A Phenylalanine at the Helix End: Nanobody Recognition of a Restriction Endonuclease S Subunit

A phenylalanine, set in a loop directly after a short helix, gives this site its character: it is a greasy, aromatic landmark with charged residues not far away. It belongs to the restriction endonuclease subunit S from Escherichia coli, the part of a type I restriction enzyme that recognizes the DNA sequence. The binder is a nanobody, a single antibody domain that reaches its target mainly through three loops, CDR1, CDR2 and CDR3. Every structure and every binding outcome described here is calculated, and none has been measured.

Target sequence: MQILNRFLTAEIRSLFPSEFEETELGWVPKGWKEGTLPEIAFINSTSWTNKNQPDYINYVDLSNAKDGRIYSIEKLSFNDAPSRARRILKKDDLIFGLVRPANRSFAYVHVDGLTGSTGFAVIRAQKTIYKNFIYYFVTYDKNIEELARIADGGAYPAIKPDDICTLPLIIP
Starting nanobody sequence: EVQLVESGGGLVQTGDSLRLSCAASGSTFIPFIMAWFRQAPGKQRELVARVFINGETGYADFAKVRFTISRDTAKQTVYLQMSSLRPEDTAVYYCAVLDRGTLYWGQGTQVTVSS

Structure prediction before any mutation:
Amino acid sequence: MQILNRFLTAEIRSLFPSEFEETELGWVPKGWKEGTLPEIAFINSTSWTNKNQPDYINYVDLSNAKDGRIYSIEKLSFNDAPSRARRILKKDDLIFGLVRPANRSFAYVHVDGLTGSTGFAVIRAQKTIYKNFIYYFVTYDKNIEELARIADGGAYPAIKPDDICTLPLIIP
Amino acid sequence: EVQLVESGGGLVQTGDSLRLSCAASGSTFIPFIMAWFRQAPGKQRELVARVFINGETGYADFAKVRFTISRDTAKQTVYLQMSSLRPEDTAVYYCAVLDRGTLYWGQGTQVTVSS
Repeated sequence: MQILNRFLTAEIRSLFPSEFEETELGWVPKGWKEGTLPEIAFINSTSWTNKNQPDYINYVDLSNAKDGRIYSIEKLSFNDAPSRARRILKKDDLIFGLVRPANRSFAYVHVDGLTGSTGFAVIRAQKTIYKNFIYYFVTYDKNIEELARIADGGAYPAIKPDDICTLPLIIP
Repeated sequence: EVQLVESGGGLVQTGDSLRLSCAASGSTFIPFIMAWFRQAPGKQRELVARVFINGETGYADFAKVRFTISRDTAKQTVYLQMSSLRPEDTAVYYCAVLDRGTLYWGQGTQVTVSS
């Protein structure tokens, strides 16, 4: 596998607060051992359950996120909300649409108090120093192209959260 | 595809202020990171300041006190307010945008600070 140093040049690394080290996988955040996203992010870690249901939610549907932005938020009573309205979002989360990755249905979450569709993977930094790198890594055009190829390989054009977890840190 | 146009450079005196601006065009995306770099003669290009899509800023040590980066999302423009300028700030200042794995560069604007 050829590592394309274009992804994390010295100038690009200088933009992030995290420290980096050079490895066989290329440049990676310091302390990252296996080069997989779960080492630095939680994925779909918090959701509404039968025991913690709110009266109201501020809902983001898959169709309302694109290219880094949330375009619409709908306040709903929980009882009237779609069954997929379950992901608890926090400020600094990346929400990434699992259906047809080439549609670029992803957004940066700027505020607490939102609820997302289970049609998103909710990607949350384990440490605040990783949050911007996670966004850059997951939304890199070559990574999105790879996820789209995975989606097209199945009977339904969707990926699983685990497919995002398998992306290499540096795209060959 | 993204084009960057800097302005605001020039010749100033030690202690003066100067405001650089850089407009991004050619994309409807909100850039992930907008940044300023500088390169003095005979030196490597170095980060001055950057601002993320979430509005968070960061500065090189030499810039933390005297320089302020900001962005206007509606205009897709990044600014660098420089105050208390010193001769060692003399450099070509480059606008940069990181988006979707590519770092785009402007042509640069010269800042010269005389004694």

Residues are numbered sequentially along each chain. The landmark is the target's F16. Beside it lie E11, I12 and L15 on one helix and N132, Y135 and Y136 on another. Charged residues, among them D67, R69, D92, R104, K131 and D141, surround this core. Each mutant below is compared with the working design, meaning the best predicted binder so far.

1. The F52M mutant is predicted to engage the target about as strongly as the working design does, so F52 stays. In CDR2, F52 packs against the target's F16, P17 and N132. M52 instead touches P29, in a different predicted pose. Methionine is also nonpolar, which may help it find another greasy contact, but the changed pose prevents a simple side-by-side comparison.

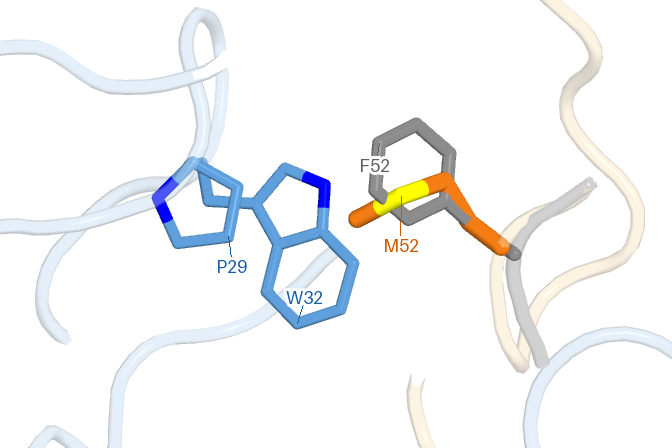
F52M, with the old side chain in gray, the new one in orange and target residues P29 and W32 in blue. Only one of the repeated predictions is pictured each time, with dashes for its possible hydrogen bonds; some don't hold up in repeat predictions, and the text doesn't count them.

2. For R50K, the predicted binding verdict is strongly unfavorable, and R50 is kept. This CDR2 arginine packs on the target's L15 and hydrogen-bonds to its backbone. With K50 the model finds no placement it can trust, so no replacement contacts can be read. Both side chains are positively charged, so charge alone does not account for the drop; arginine's larger, flatter head group, with more hydrogen-bonding capacity, may be what matters.

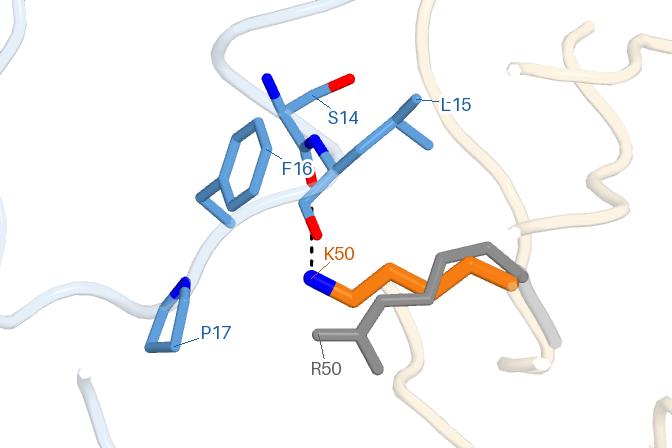
R50K, near target residues S14, L15, F16 and P17.

3. Per the model, R100G probably boosts affinity for the target, a plain gain, and G100 enters the working design. In CDR3, R100 packs on the target's R104 and D141, with its positive charge close to that of R104. G100 has no side chain and instead pairs with D141, backbone to backbone. Relief from the repulsion between two arginines is a likely contributor. Elsewhere, E56 is no longer crowded by the like-charged D92, while L103 loses its contact with I12.

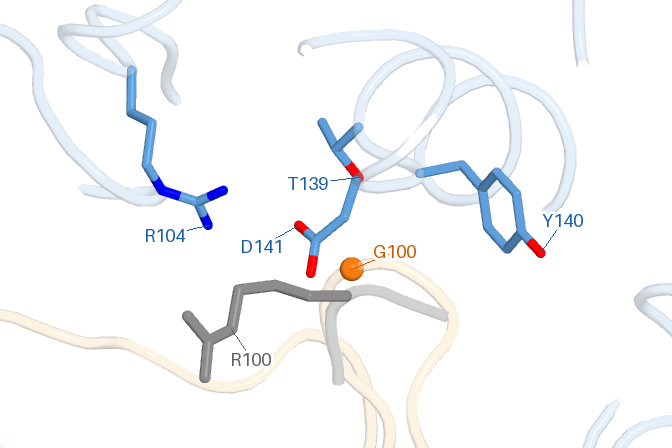
R100G, near target residues R104, T139, Y140 and D141.

4. The I33L mutant is predicted to engage the target about as strongly as the working design does, and I33 stays. I33, in CDR1, packs on the target's L15 and F16; L33 keeps L15 but not F16. The two side chains are equally greasy and equal in atom count, which plausibly explains why the exchange costs so little.

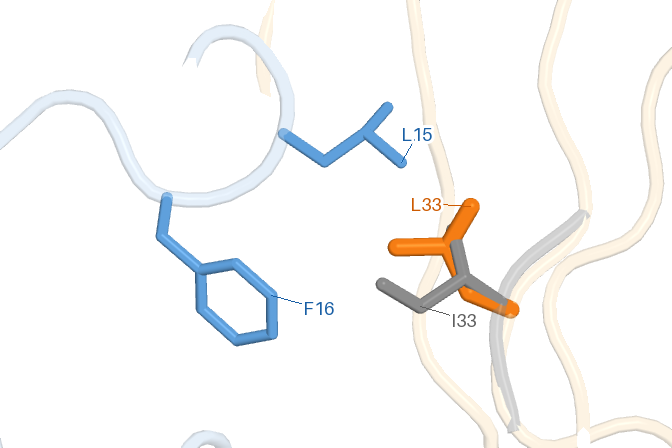
I33L, near target residues L15 and F16.

5. For the combined substitutions F29Y, N54T and E56Y, the predicted verdict is strongly unfavorable, and none is carried forward. In CDR1, F29 only grazes the target's D67. In CDR2, N54 packs on Y108 and hydrogen-bonds to N132, while E56 forms a salt bridge with K131 and a hydrogen bond to N132. The mutant has no dependable predicted pose. Tyrosine cannot supply glutamate's negative charge opposite K131, which may contribute, but the three changes cannot be separated.

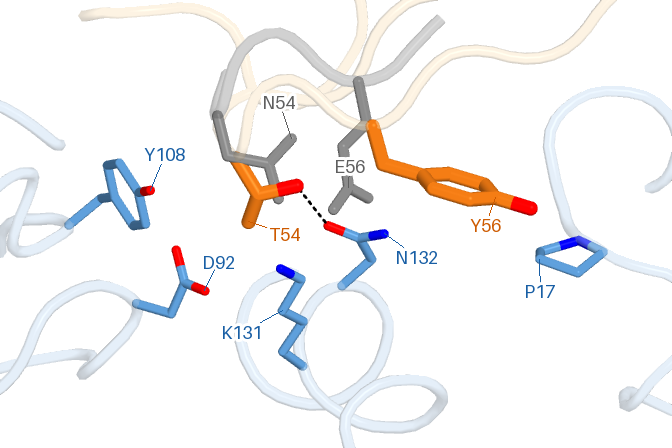
N54T and E56Y, near target residues P17, D92, Y108, K131 and N132.

6. Per the model, D99E probably boosts affinity for the target, again a plain gain, and E99 joins G100 in the working design. Position 99 lies in CDR3, where aspartate and glutamate alike form a salt bridge with the target's R104. The listed contacts therefore do not explain the improvement. Glutamate's extra length may suit the gap better, though this is only an inference.

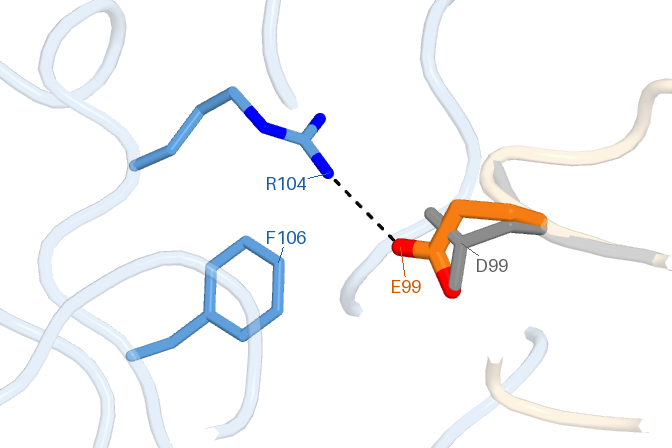
D99E, near target residues R104 and F106.

7. The I53L, G101V, L103G mutant is predicted to engage the target far less strongly than the working design does, so all three original residues remain. I53, in CDR2, packs on the target's Y108 and Y135. In CDR3, G101 lightly touches I12, Y136 and Y140, and L103 makes similarly light contact with E11, I12 and L15. The model offers no reliable pose for the mutant. Adding bulk at 101 while removing a greasy side chain at 103 may unsettle CDR3, but the blame cannot be divided among the substitutions.

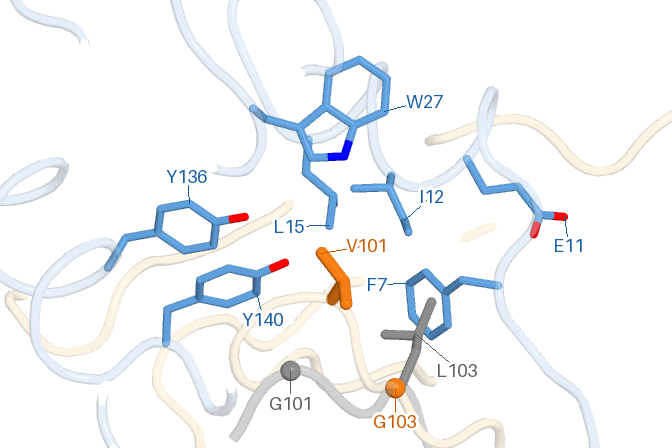
G101V and L103G, near target residues F7, E11, I12, L15, W27, Y136 and Y140.

8. For I30K, the predicted binding verdict is strongly unfavorable, and I30 stays. This CDR1 residue pairs with the target's D67, backbone to backbone, while its side chain packs on R69. K30 is found against N132 instead, with both earlier contacts gone. A second positive charge would sit poorly beside R69, which may be why the original arrangement is abandoned.

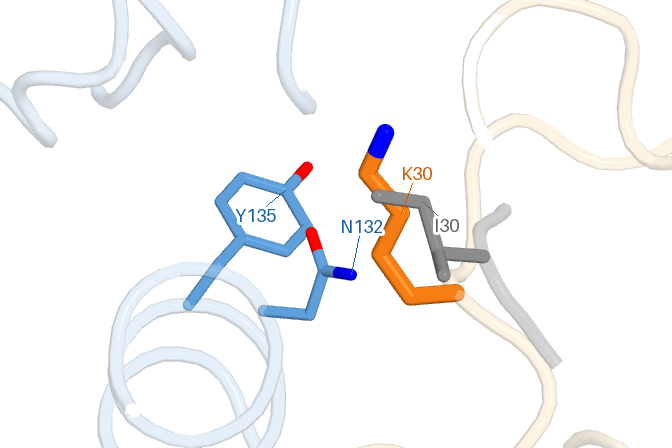
I30K, near target residues N132 and Y135.

9. Per the model, L98R probably lowers affinity for the target, and by a large margin, so L98 is retained. L98 is a CDR3 residue that packs on the target's I12, L15 and Y136. R98 yields no pose worth interpreting. Placing a charged side chain in such nonpolar surroundings is likely to be costly, because it must give up its contact with water.

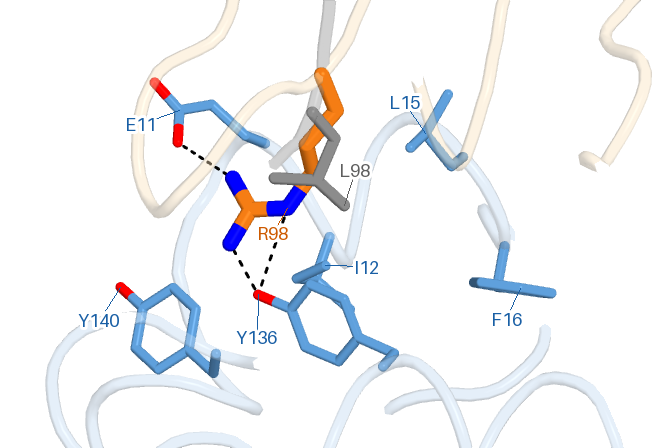
L98R, near target residues E11, I12, L15, F16, Y136 and Y140.

10. The F29Q, N54F, G101Y mutant is predicted to engage the target far less strongly than the working design does, and all three substitutions are dropped. Q29 still packs on the target's D67. F54 keeps Y108 and adds packing on K131, N132 and Y135, but loses N54's hydrogen bond to N132. Y101 packs on Y136 and Y140, where G101 made only light contact. Meanwhile E99 loses its salt bridge with R104, and G100 its backbone pairing with D141. The bulk of Y101 may displace its CDR3 neighbors, though the other changes could also contribute.

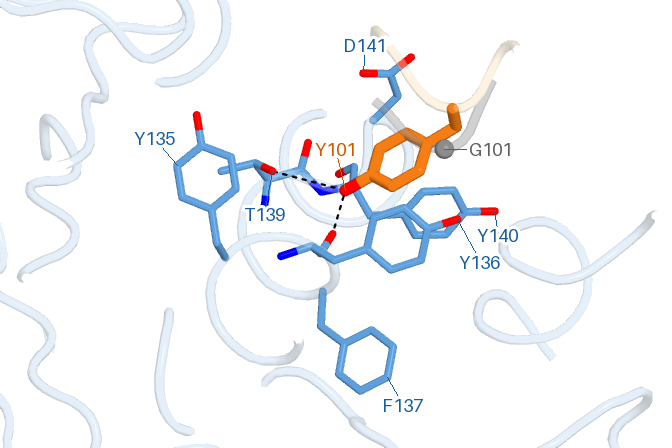
G101Y, near target residues Y135, Y136, F137, T139, Y140 and D141.

11. For the combined substitutions I30L, N54S and L98F, the predicted verdict is favorable, a plain gain, and all three enter the working design. L30 preserves the backbone pairing with the target's D67 and packs on G68 as well as R69. S54 keeps both the packing on Y108 and the hydrogen bond to N132. F98 retains I12, L15 and Y136 and adds F16. I53 and T73 also gain backbone hydrogen bonds, to H110 and R69 respectively, and L103 now packs on E11. Phenylalanine's larger aromatic surface suits the greasy pocket around F16, but the gain belongs to the trio, not demonstrably to any one member.

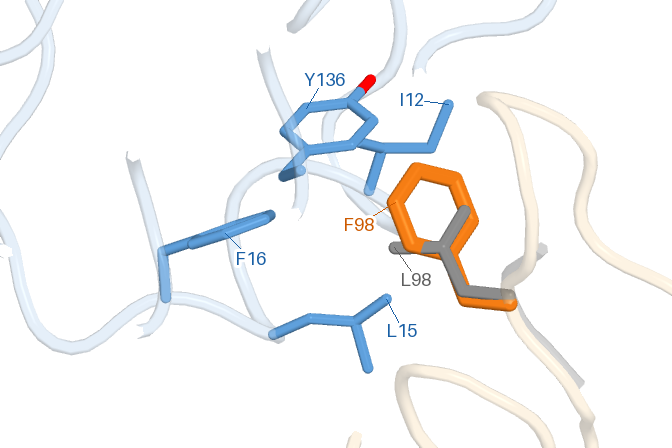
L98F, near target residues I12, L15, F16 and Y136.

12. Per the model, the combination of F32V, R50L and S54Q probably lowers affinity for the target, and by a large margin, so the working design is unchanged. F32, in CDR1, packs on the target's F16, N132, Y135 and Y136; R50 and S54 hold L15 and N132 through hydrogen bonds. No trustworthy pose emerges for the mutant. Valine is smaller and not aromatic, and leucine cannot form arginine's side-chain hydrogen bond; either loss may matter, but neither is isolated here.

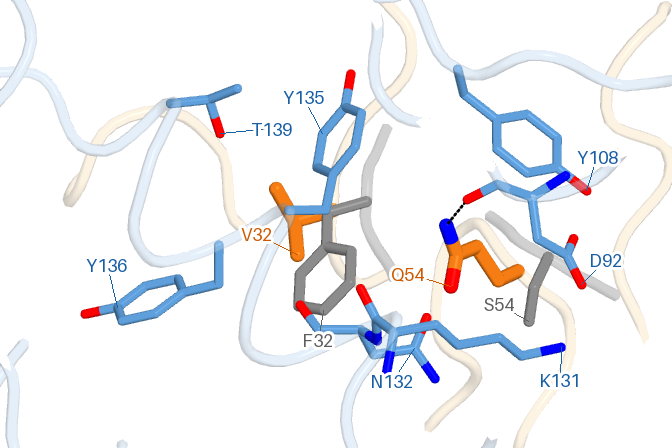
F32V and S54Q, near target residues D92, Y108, K131, N132, Y135, Y136 and T139.

13. The F29L mutant is predicted to engage the target about as strongly as the working design does, and F29 stays. Both side chains pack on the target's D67, and with L29 the neighboring T28 also reaches Y71. An aromatic ring is apparently not essential here, perhaps because D67 offers little greasy surface for it to cover.

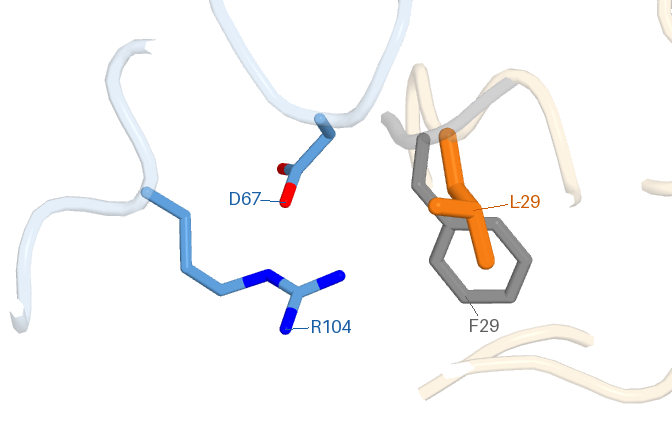
F29L, near target residues D67 and R104.

14. For E99Q, the predicted binding verdict is neutral, and E99 is kept. Glutamine is nearly the same size as glutamate but uncharged, so the salt bridge with the target's R104 gives way to slight contact with R104 and T139. L103 also loses its packing on E11. The model seems to place little net value on this salt bridge, perhaps because separating charges from water offsets much of their attraction.

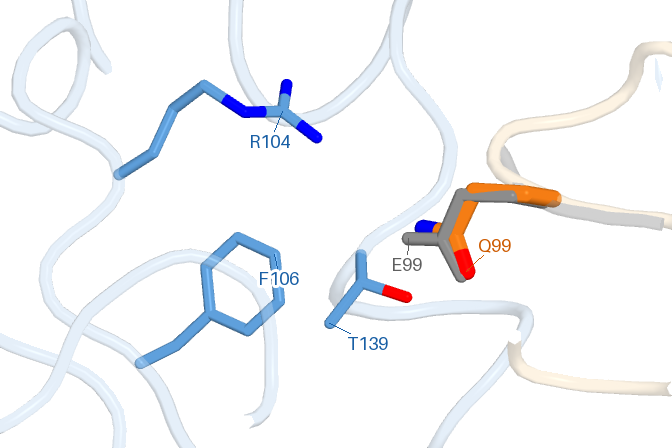
E99Q, near target residues R104, F106 and T139.

15. Per the model, F32Y probably lowers affinity for the target, a plain loss, and F32 remains. Y32 keeps every packing partner, F16, N132, Y135 and Y136, and adds a hydrogen bond to the backbone of N132. S54 also gains packing on K131. Against this, E99 loses R104 and G100 loses D141. The added hydroxyl may fit poorly in a largely aromatic setting, so that one new hydrogen bond does not repay its cost.

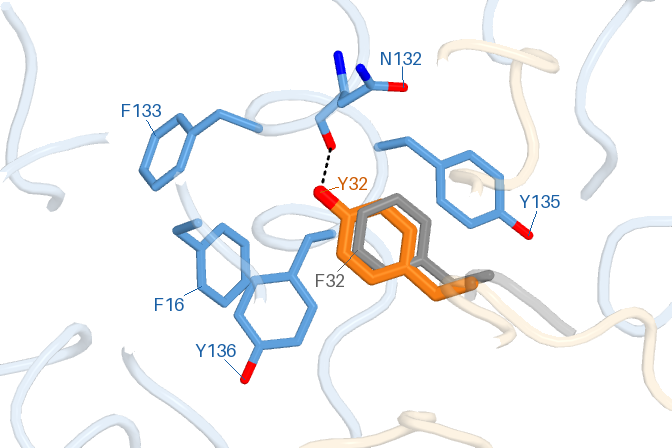
F32Y, near target residues F16, N132, F133, Y135 and Y136.

16. The G101F mutant is predicted to engage the target far less strongly than the working design does, and G101 is retained. F101 gains much: packing on the target's R6, F7, Y136 and Y140, and a backbone hydrogen bond to Y136. S54 adds packing on K131. Yet E99 loses R104, G100 loses D141, and T73 loses R69. A large side chain in place of glycine probably forces the neighboring contacts apart.

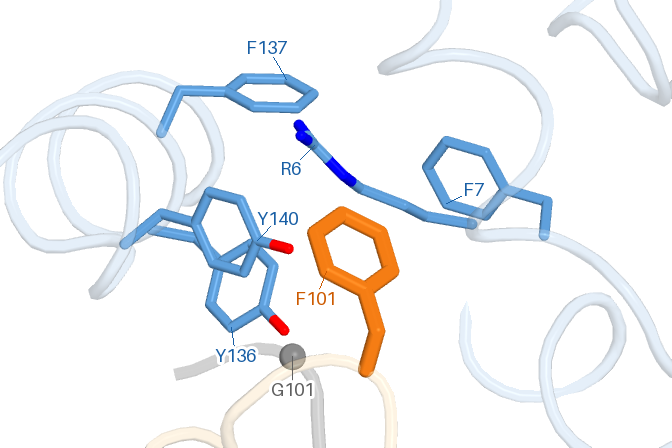
G101F, near target residues R6, F7, Y136, F137 and Y140.

17. For F52L, the predicted binding verdict is strongly unfavorable, and F52 stays. F52 packs on the target's F16 and N132, whereas L52 finds no lasting partner. F32 also loses F16, T73 loses R69, and L103 loses E11. Leucine is smaller and lacks an aromatic ring, which may leave F16 poorly covered.

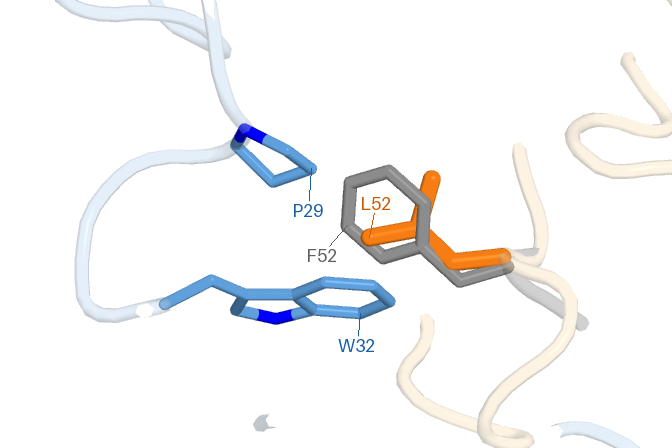
F52L, near target residues P29 and W32.

The overall best is therefore the working design carrying I30L, N54S, L98F, D99E and R100G, which is predicted to bind far better than the starting nanobody.

Best nanobody sequence: EVQLVESGGGLVQTGDSLRLSCAASGSTFLPFIMAWFRQAPGKQRELVARVFISGETGYADFAKVRFTISRDTAKQTVYLQMSSLRPEDTAVYYCAVFEGGTLYWGQGTQVTVSS

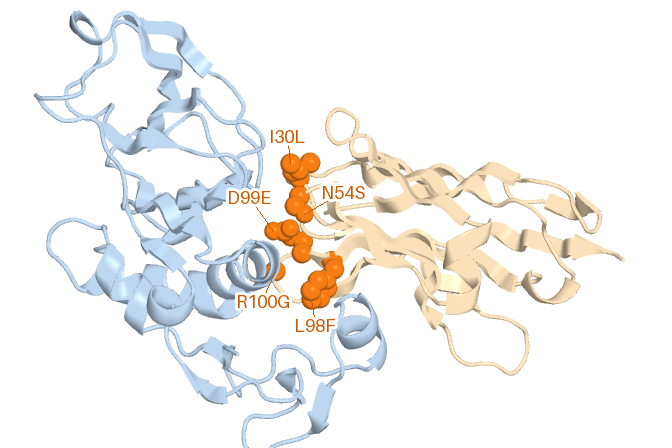
The whole complex, with the target in pale blue, the binder in pale orange and the side chains that differ from the start as orange spheres.

What this target wants, according to the predictions, is a greasy, partly aromatic surface over F16 and its neighbors, framed by a few well-placed polar contacts. At binder position 32 they favor phenylalanine, since even tyrosine costs affinity. Position 98 needs a nonpolar side chain: arginine fares badly, while phenylalanine appears in a successful trio without being proven its source. Position 52 is best left as phenylalanine; leucine is costly there, although methionine holds level through another pose.

Position 50 favors arginine, whose contact with L15 lysine does not replace. Position 30 suits a greasy residue beside R69, not a lysine. Positions 29 and 33 tolerate leucine. Serine at 54 belongs to the successful trio, while threonine, phenylalanine and glutamine there appear only in failed combinations, so their individual effects remain open. The same doubt covers changes at 53, 56 and 103.

In CDR3, the predictions favor glycine at 100, away from a clash of charge with R104, and glycine at 101, where phenylalanine alone is harmful and valine and tyrosine fail in company. Glutamate at 99 improves on aspartate, yet glutamine matches it, so length may count for more than charge. The framework residues R45, which forms a salt bridge with E11, and F37, L47 and W105, which pack nearby, complete the modelled interface but are untested. Above all, the predictions advise against judging a substitution by its new contacts alone: F101 gains several and still loses overall.